# Substitutions in a minibinder against an Escherichia coli DUF4145 domain-containing protein

The binder covered a mostly helical surface of its target, a DUF4145 domain-containing protein from Escherichia coli, where nonpolar side chains lay among charged ones. All structures, and all verdicts on whether binding rose, fell or held, were computed rather than measured.

Target sequence: MTPPHYPEKIRAVFTELQEDVRSGRTAPRIIVGCRSVLEVALRALGYEKGNLLSRIELARQDGILTESMRNWAHRIRMEGNEAVHELEASGEQAKEFVAFLRLFLEVAFVLPERIKEQQQ

Starting 69-residue binder: VRPRFFEGSSPKDRRAYFRFFDSEDLEKLIKESASGSRESVRRLLEEIGAGSPFAALLARLVIDFLRRI

This is the structural model for those sequences.
């Protein structure tokens, strides 16, 4: 079940990713899906122009991403590019990418609403 | 649809956000979550949350996240 606080497009794409993991899709497929979730999330945050590399860098410069989050986002970008051509992507890596994306989505889209609720 | 937190957030809130997601804490959260080691992640989040009211709120949010997974 996808948390209800995500923007609709993010909810749809992340729900598909979670179903792919649940149904036992291969790691390359899951990693390609992770790239898609990252792209949709960055678009929802206002980073919709340019290539994915430049959009991640802009989000880092604006302070939306920390250095560690930037590094994980670039790993998803690079591995997503390679996953199309390789059948031997790591299942552990795919799980790590999904875990990072879930945490990022919660903090980016859920935490601000929780903070507002606590202050009112 | 952009989150209002980032559009209207204060420098203080952004610094707290940045500090919480510093490299080692984030790496531990990801690795433990991916491996299913919920107890270790919970302990780490409780330690982080003891540092401020904002850190406590963020830690509580992430702990709730772990219960769903």

Initially, binder helix 2 lay against target Met69, Trp72, Glu96 and Phe100, and helix 4 ran along the target from Arg102 to Gln118.

## Trial 1

Binder substitutions Leu29Ile, Lys31Leu, Phe54Trp and Phe65Met were evaluated together, and the variant was predicted to bind about as tightly as the starting sequence, which remained the working design. Position 31 traded a salt bridge to target Glu96 for packing. In helix 4, Trp54 added target Leu111 to its contacts and Met65 added target Leu103. Gains and losses may have cancelled.

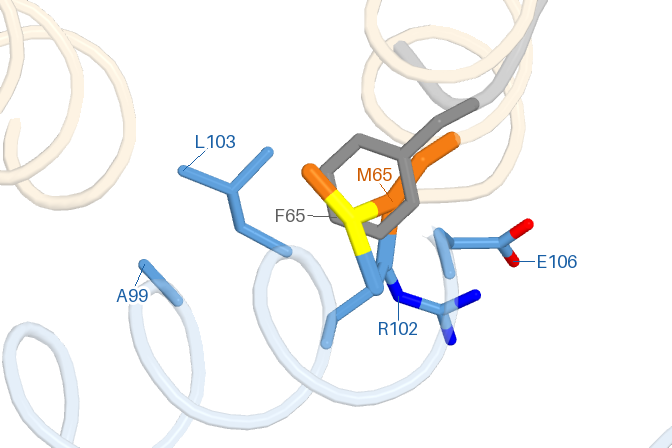
Phe65Met near target Ala99, Arg102, Leu103 and Glu106, with the old side chain gray, the new one orange and target residues blue. Only one of the repeated predictions is pictured each time, with dashes for its possible hydrogen bonds; some don't hold up in repeat predictions, and the text doesn't count them.

## Trial 2

Asp22Ala, Leu58Ile, Val62Leu and Phe65Leu greatly improved predicted binding, and all four entered the working design. The binder shifted, and helix 4 repacked: position 62 moved from target Leu103 to Leu111, while Ile58 largely withdrew from that leucine. Where Phe65 had rested on target Arg102 and Glu106, Leu65 met Glu106, Val110 and Leu111 and made a backbone hydrogen bond to Arg102. Loop position 22 stayed peripheral. The leucines may have fitted the nonpolar patch better, but no substitution was isolated.

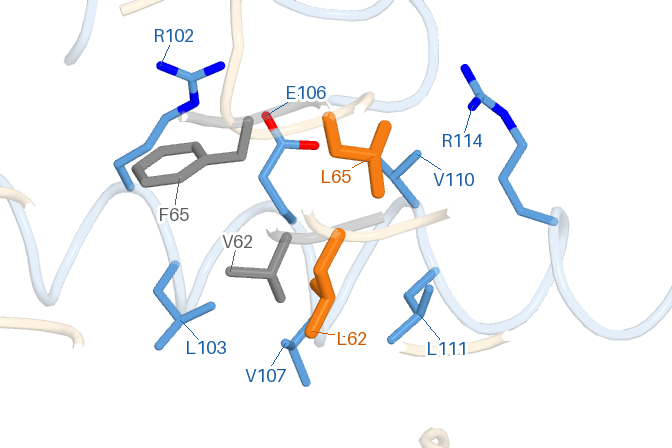
Phe65Leu and Val62Leu near target Arg102, Leu103, Glu106, Val110 and Leu111.

## Trial 3

Introducing Val41Ala sharply lowered predicted binding, and it was discarded. Neither residue at this helix 3 position made steady contact with the target, yet binder Tyr17 and Leu65 both lost target Leu111. Valine may have supported the binder's own fold, an indirect role that the contacts could not establish.

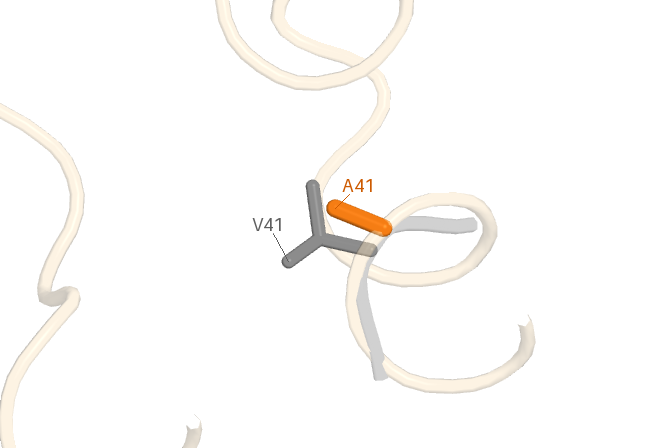
Val41Ala, with no target residue near enough to draw.

## Trial 4

Arg2Met, Glu27Ser, Leu29Pro and Arg68Val left the modelled hold far looser than that of the working design, and the variant could not be placed reliably. In helix 2, Glu27 had formed a hydrogen bond with target Trp72 and a salt bridge with target Arg75, while Leu29 had rested on target Leu103. Serine is short and uncharged, and proline disrupts helices, so either could have contributed.

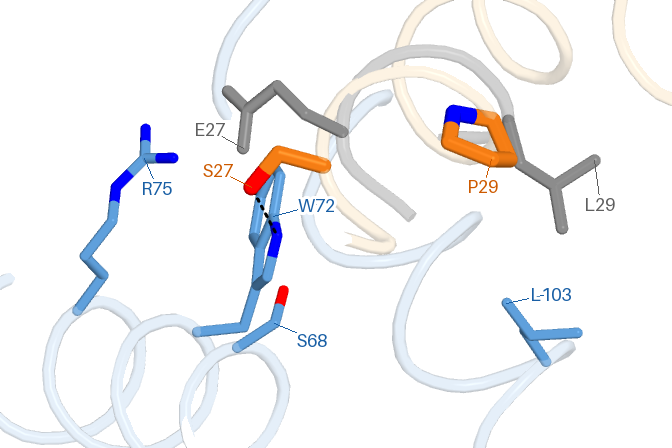
Glu27Ser and Leu29Pro near target Ser68, Trp72, Arg75 and Leu103.

## Trial 5

The complex bearing Pro3Arg was predicted to be about as tight as that of the working design, which was retained. Pro3, in the N-terminal loop, had only grazed target Asp62, Gly63 and Ile64, and arginine found no lasting partner. Although the binder shifted, this position appeared to contribute little.

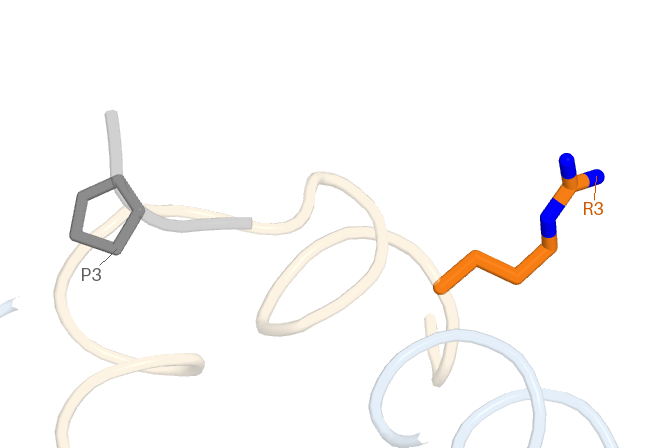
Pro3Arg, with the old binder laid onto the new pose and no target residue near enough to draw.

## Trial 6

Phe21Leu, Ala22Val, Ile30Leu and Arg68Ile were evaluated next, giving a far weaker predicted binder than the working design. Loop residue Phe21 had contacted target Thr66, Met69 and Val107, with backbone hydrogen bonds to Thr66 and Ser68; leucine kept only Val107. In helix 2, Leu30 kept target Phe100 and gained Leu103 but lost Trp72 and Glu96. Reduced coverage at either site could explain the decline.

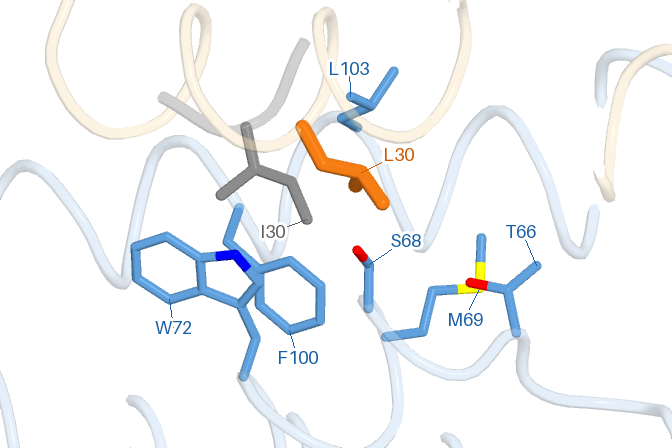
Ile30Leu near target Met69, Trp72, Phe100 and Leu103, with the old binder laid onto the new pose.

## Trial 7

Arg4Asn, Phe6Arg, Asp13Glu and Leu62Pro severely impaired predicted binding, and no dependable model of the complex emerged. In the working design, Arg4 had lain against target Leu45 and Ile64, Phe6 against target Ile115, and Leu62 against target Leu111. A proline within helix 4 and a charge replacing a nonpolar contact were both plausible causes.

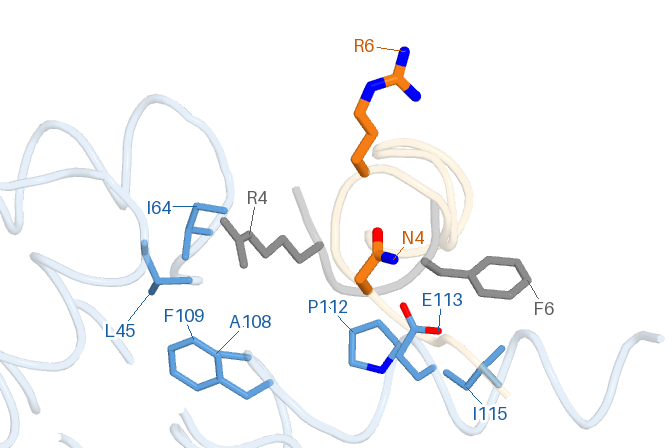
Arg4Asn and Phe6Arg near target Leu45, Ile64 and Ile115, with the variant laid onto the earlier pose.

## Trial 8

Introducing Val1Lys, Arg2Lys, Ala34Ser and Arg68Pro lowered predicted binding. Positions 1 and 2 lost faint contacts around target Asp62, and Ser34 in helix 2 met target Lys95 and Glu96 as alanine had. Pro68 removed a positive charge near target Arg114 but scarcely reached the surface. These small changes did not clearly explain the loss.

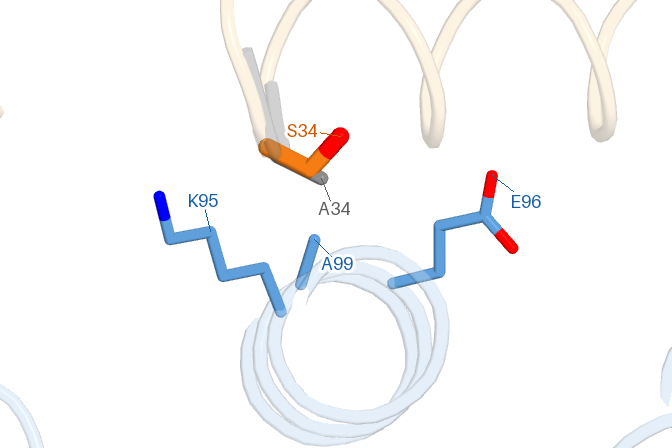
Ala34Ser near target Lys95, Glu96 and Ala99.

## Trial 9

Phe5Gln, Phe21Trp, Lys31Arg and Leu57Phe left the computed hold far looser. Loop position 5 lost target Ile64, Met69 and Val107, and Trp21 gained target Leu103 but gave up the backbone hydrogen bond to Ser68. Arg31 formed a salt bridge with target Glu96. Phe57 added target Ile115, which binder Leu61 lost, while Leu62 and Leu65 left target Leu111. The added bulk may have unseated helix 4.

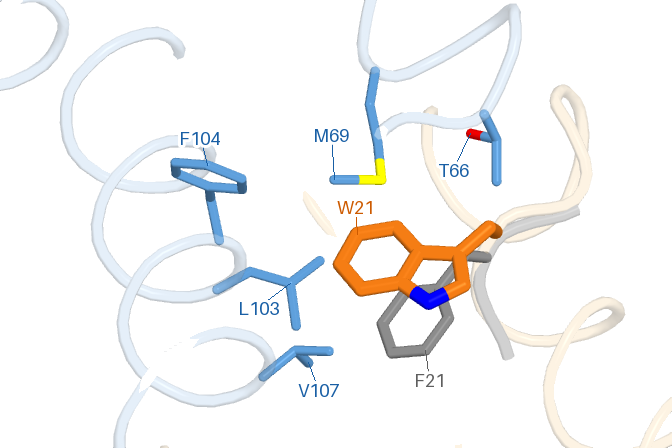
Phe21Trp near target Thr66, Met69, Leu103, Phe104 and Val107.

## Trial 10

With Phe5Ile, the predicted complex was about as tight as before, and the working design stood. Isoleucine lost the ring's contacts with target Ile64, Met69 and Val107. The binder shifted, however, bringing its Tyr17 onto target Pro112 and its Phe18 onto target Ile64, so helix 1 may have compensated.

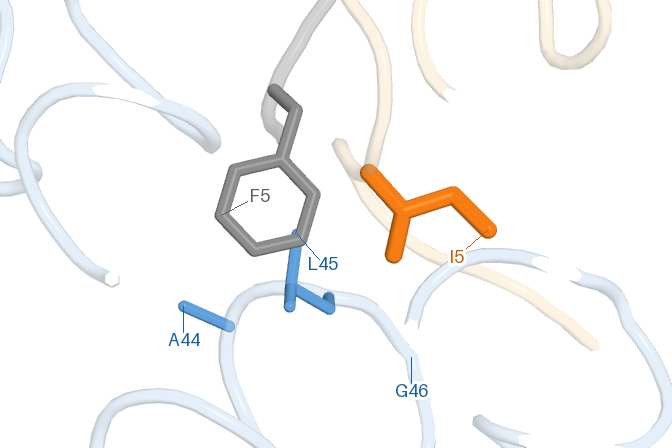
Phe5Ile near target Ala44, Leu45 and Gly46, with the old binder laid onto the new pose.

## Trial 11

Evaluation of Phe21Arg, Glu27Thr, Ala34Met and Asp64Tyr gave a much weaker predicted binder whose placement was uncertain. Arginine brought charge to a position that had faced nonpolar target Met69 and Val107, and threonine could not reproduce the salt bridge from Glu27 to target Arg75. Either might have mattered, as might the extra bulk at position 34.

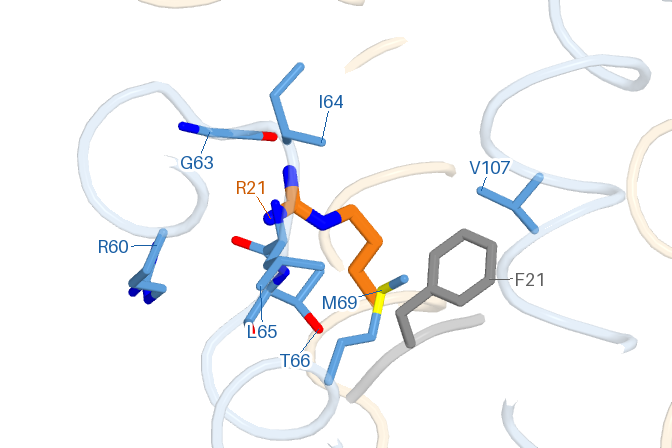
Phe21Arg near target Thr66, Met69 and Val107, with the variant laid onto the earlier pose.

## Trial 12

Arg4Met, Glu27Gln, Leu65Ile and Arg68Lys impaired predicted binding. Met4 lost target Leu45 and Ile64. Gln27 only brushed target Trp72, lacking both glutamate's hydrogen bond there and its salt bridge to target Arg75. Because Ile65 kept leucine's contacts and Lys68 gained a backbone hydrogen bond to target Arg102, positions 4 and 27 seemed the likelier causes.

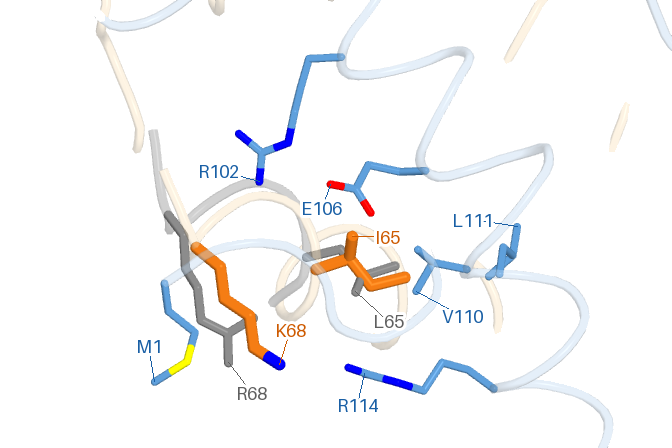
Leu65Ile and Arg68Lys near target Arg102, Glu106, Val110, Leu111 and Arg114.

## Trial 13

Introducing Lys31Glu lowered predicted binding. This helix 2 lysine had lightly touched target Glu96, whereas glutamate formed a hydrogen bond with target Ser68 in a shifted complex, where binder Phe5 lost target Ile64 and Val107. Repulsion from Glu96 was a plausible cause, consistent with the tolerance of uncharged leucine in trial 1.

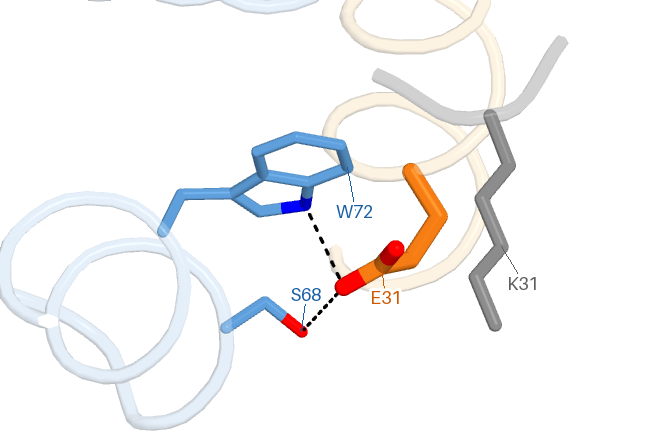
Lys31Glu near target Ser68 and Trp72, with the old binder laid onto the new pose.

## Trial 14

Arg2Pro, Ser33Val, Arg68Thr and Ile69Leu tightened the predicted hold, and all four joined the working design. In helix 2, Ser33 had only skimmed target Ala99, whereas valine settled against both Ala99 and Leu103. Thr68, in the C-terminal loop, removed a like charge near target Arg114 and made hydrogen bonds to target Arg102. Positions 2 and 69 had little or no contact. Better nonpolar packing and reduced repulsion may both have helped.

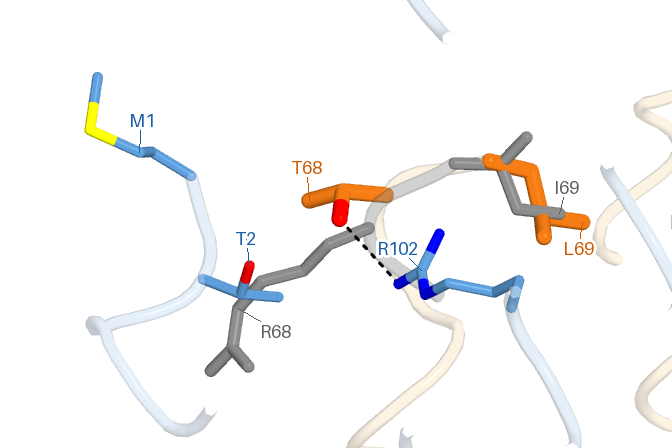
Arg68Thr and Ile69Leu near target Met1, Thr2 and Arg102.

## Trial 15

The complex bearing Phe18Ile, Phe21Ala, Leu26Val and Leu57Arg was predicted to be looser than that of the updated working design. Position 18 lost target Thr66, position 21 lost target Met69 and Val107, and position 26 also lost Met69. Arg57 added a hydrogen bond to target Gln118, apparently too little to offset the three smaller side chains.

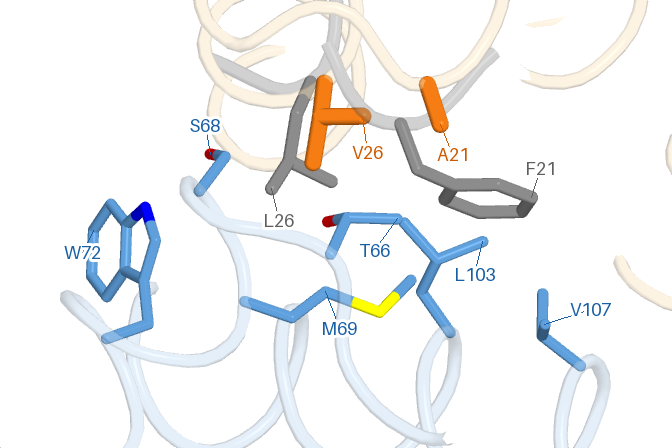
Phe21Ala and Leu26Val near target Thr66, Ser68, Met69 and Val107.

## Trial 16

Leu65Arg was evaluated alone, and the result, a tighter predicted binder, became the working design. This helix 4 arginine preserved leucine's packing against target Glu106 and Val110 and the backbone hydrogen bond to Arg102. It also reached target Pro3 and formed a salt bridge with Glu106. Its long aliphatic stem and charged tip probably suited this mixed surface, despite the nearby positive charge of target Arg114.

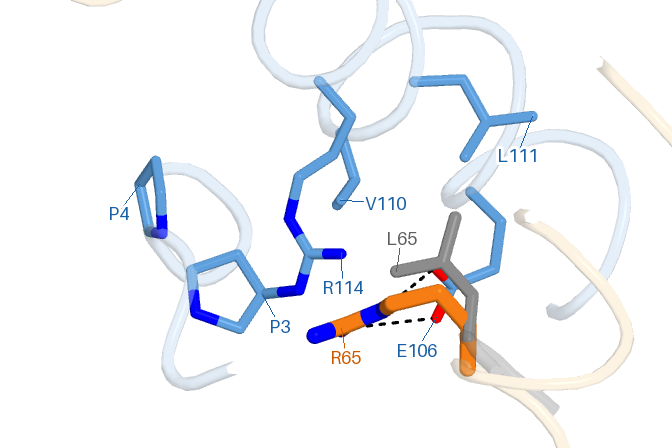
Leu65Arg near target Pro3, Glu106, Val110 and Arg114.

## Trial 17

Phe6Ile, Phe21Tyr, Leu26Gln and Ile30Ala greatly impaired predicted binding, leaving no trustworthy bound arrangement. Phe21 and Leu26 had shared target Met69, Ile30 had covered target Trp72, Glu96 and Phe100, and Phe6 had met target Pro112. Adding polar groups while removing bulk probably weakened this largely nonpolar interface.

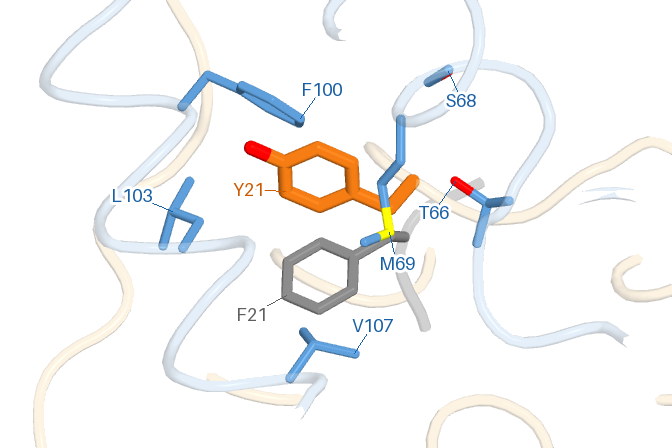
Phe21Tyr near target Thr66, Met69, Leu103 and Val107.

## Trial 18

Introducing Arg14Ile, Phe21Leu, Ile30Val and Arg65Leu lowered predicted binding. In helix 1, Ile14 lost arginine's hydrogen bond to the backbone of target Asp62. Leu21 again kept only target Val107, whereas Val30 preserved isoleucine's contacts. Leu65 gave up the salt bridge to target Glu106, and this reversal of trial 16 likely explained part of the decline.

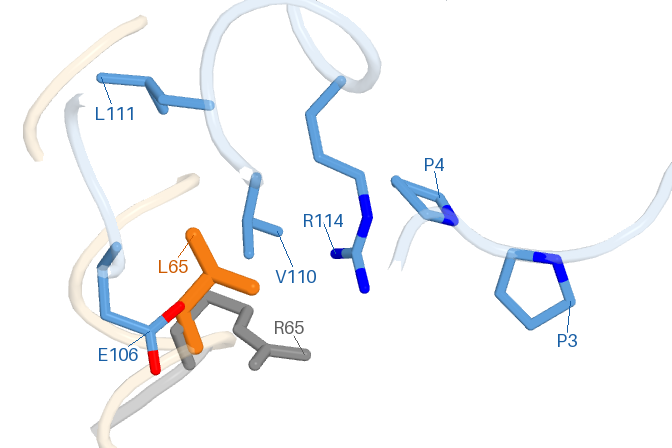
Arg65Leu near target Pro3, Glu106, Val110 and Arg114.

## Trial 19

Leu61Val left the modelled hold looser than that of the working design. Valine still met target Leu111 and Arg114, but its helix 4 neighbour Leu62 lost target Leu111. The shorter, beta-branched side chain, less suited to a helix, may have altered how this segment sat.

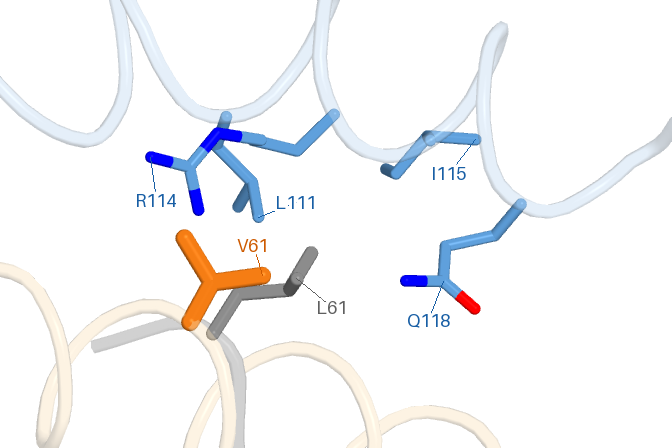
Leu61Val near target Leu111, Arg114, Ile115 and Gln118.

## The final design and the target's preferences

The best design was that of trial 16, predicted to bind far better than the start. It carried Arg2Pro, Asp22Ala, Ser33Val, Leu58Ile, Val62Leu, Phe65Arg (by way of leucine), Arg68Thr and Ile69Leu.

Final sequence: VPPRFFEGSSPKDRRAYFRFFASEDLEKLIKEVASGSRESVRRLLEEIGAGSPFAALIARLLIDRLRTL

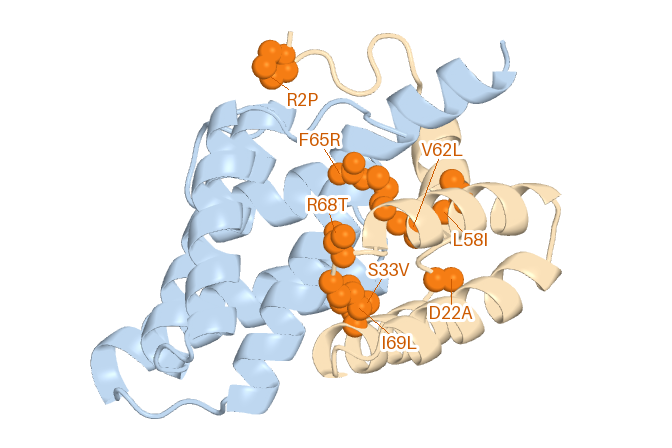
The final complex, with the target pale blue, the binder pale orange and side chains that differ from the start as orange spheres.

The predictions favored nonpolar coverage of two target regions. Binder Phe18, Phe21, Leu26, Ile30 and Val33 covered the area around target Met69, Trp72, Phe100, Leu103 and Val107, while binder Ile58, Leu61 and Leu62 gathered around target Leu111. Among polar contacts, they favored arginine at 65 against target Glu106, the only gain traced to a single substitution. The preferred design also placed Glu27 at target Trp72, Lys31 at target Glu96, and an uncharged residue at 68.

The predictions disfavored an acid at binder position 31 and smaller side chains at 61 or 41, even though 41 lay outside the interface. Every variant that replaced Phe21, Leu26, Glu27 or Ile30, or put proline into helix 2 or 4, also fared worse, although always alongside other substitutions. Loop positions 3 and 5 each tolerated a single change with little predicted effect.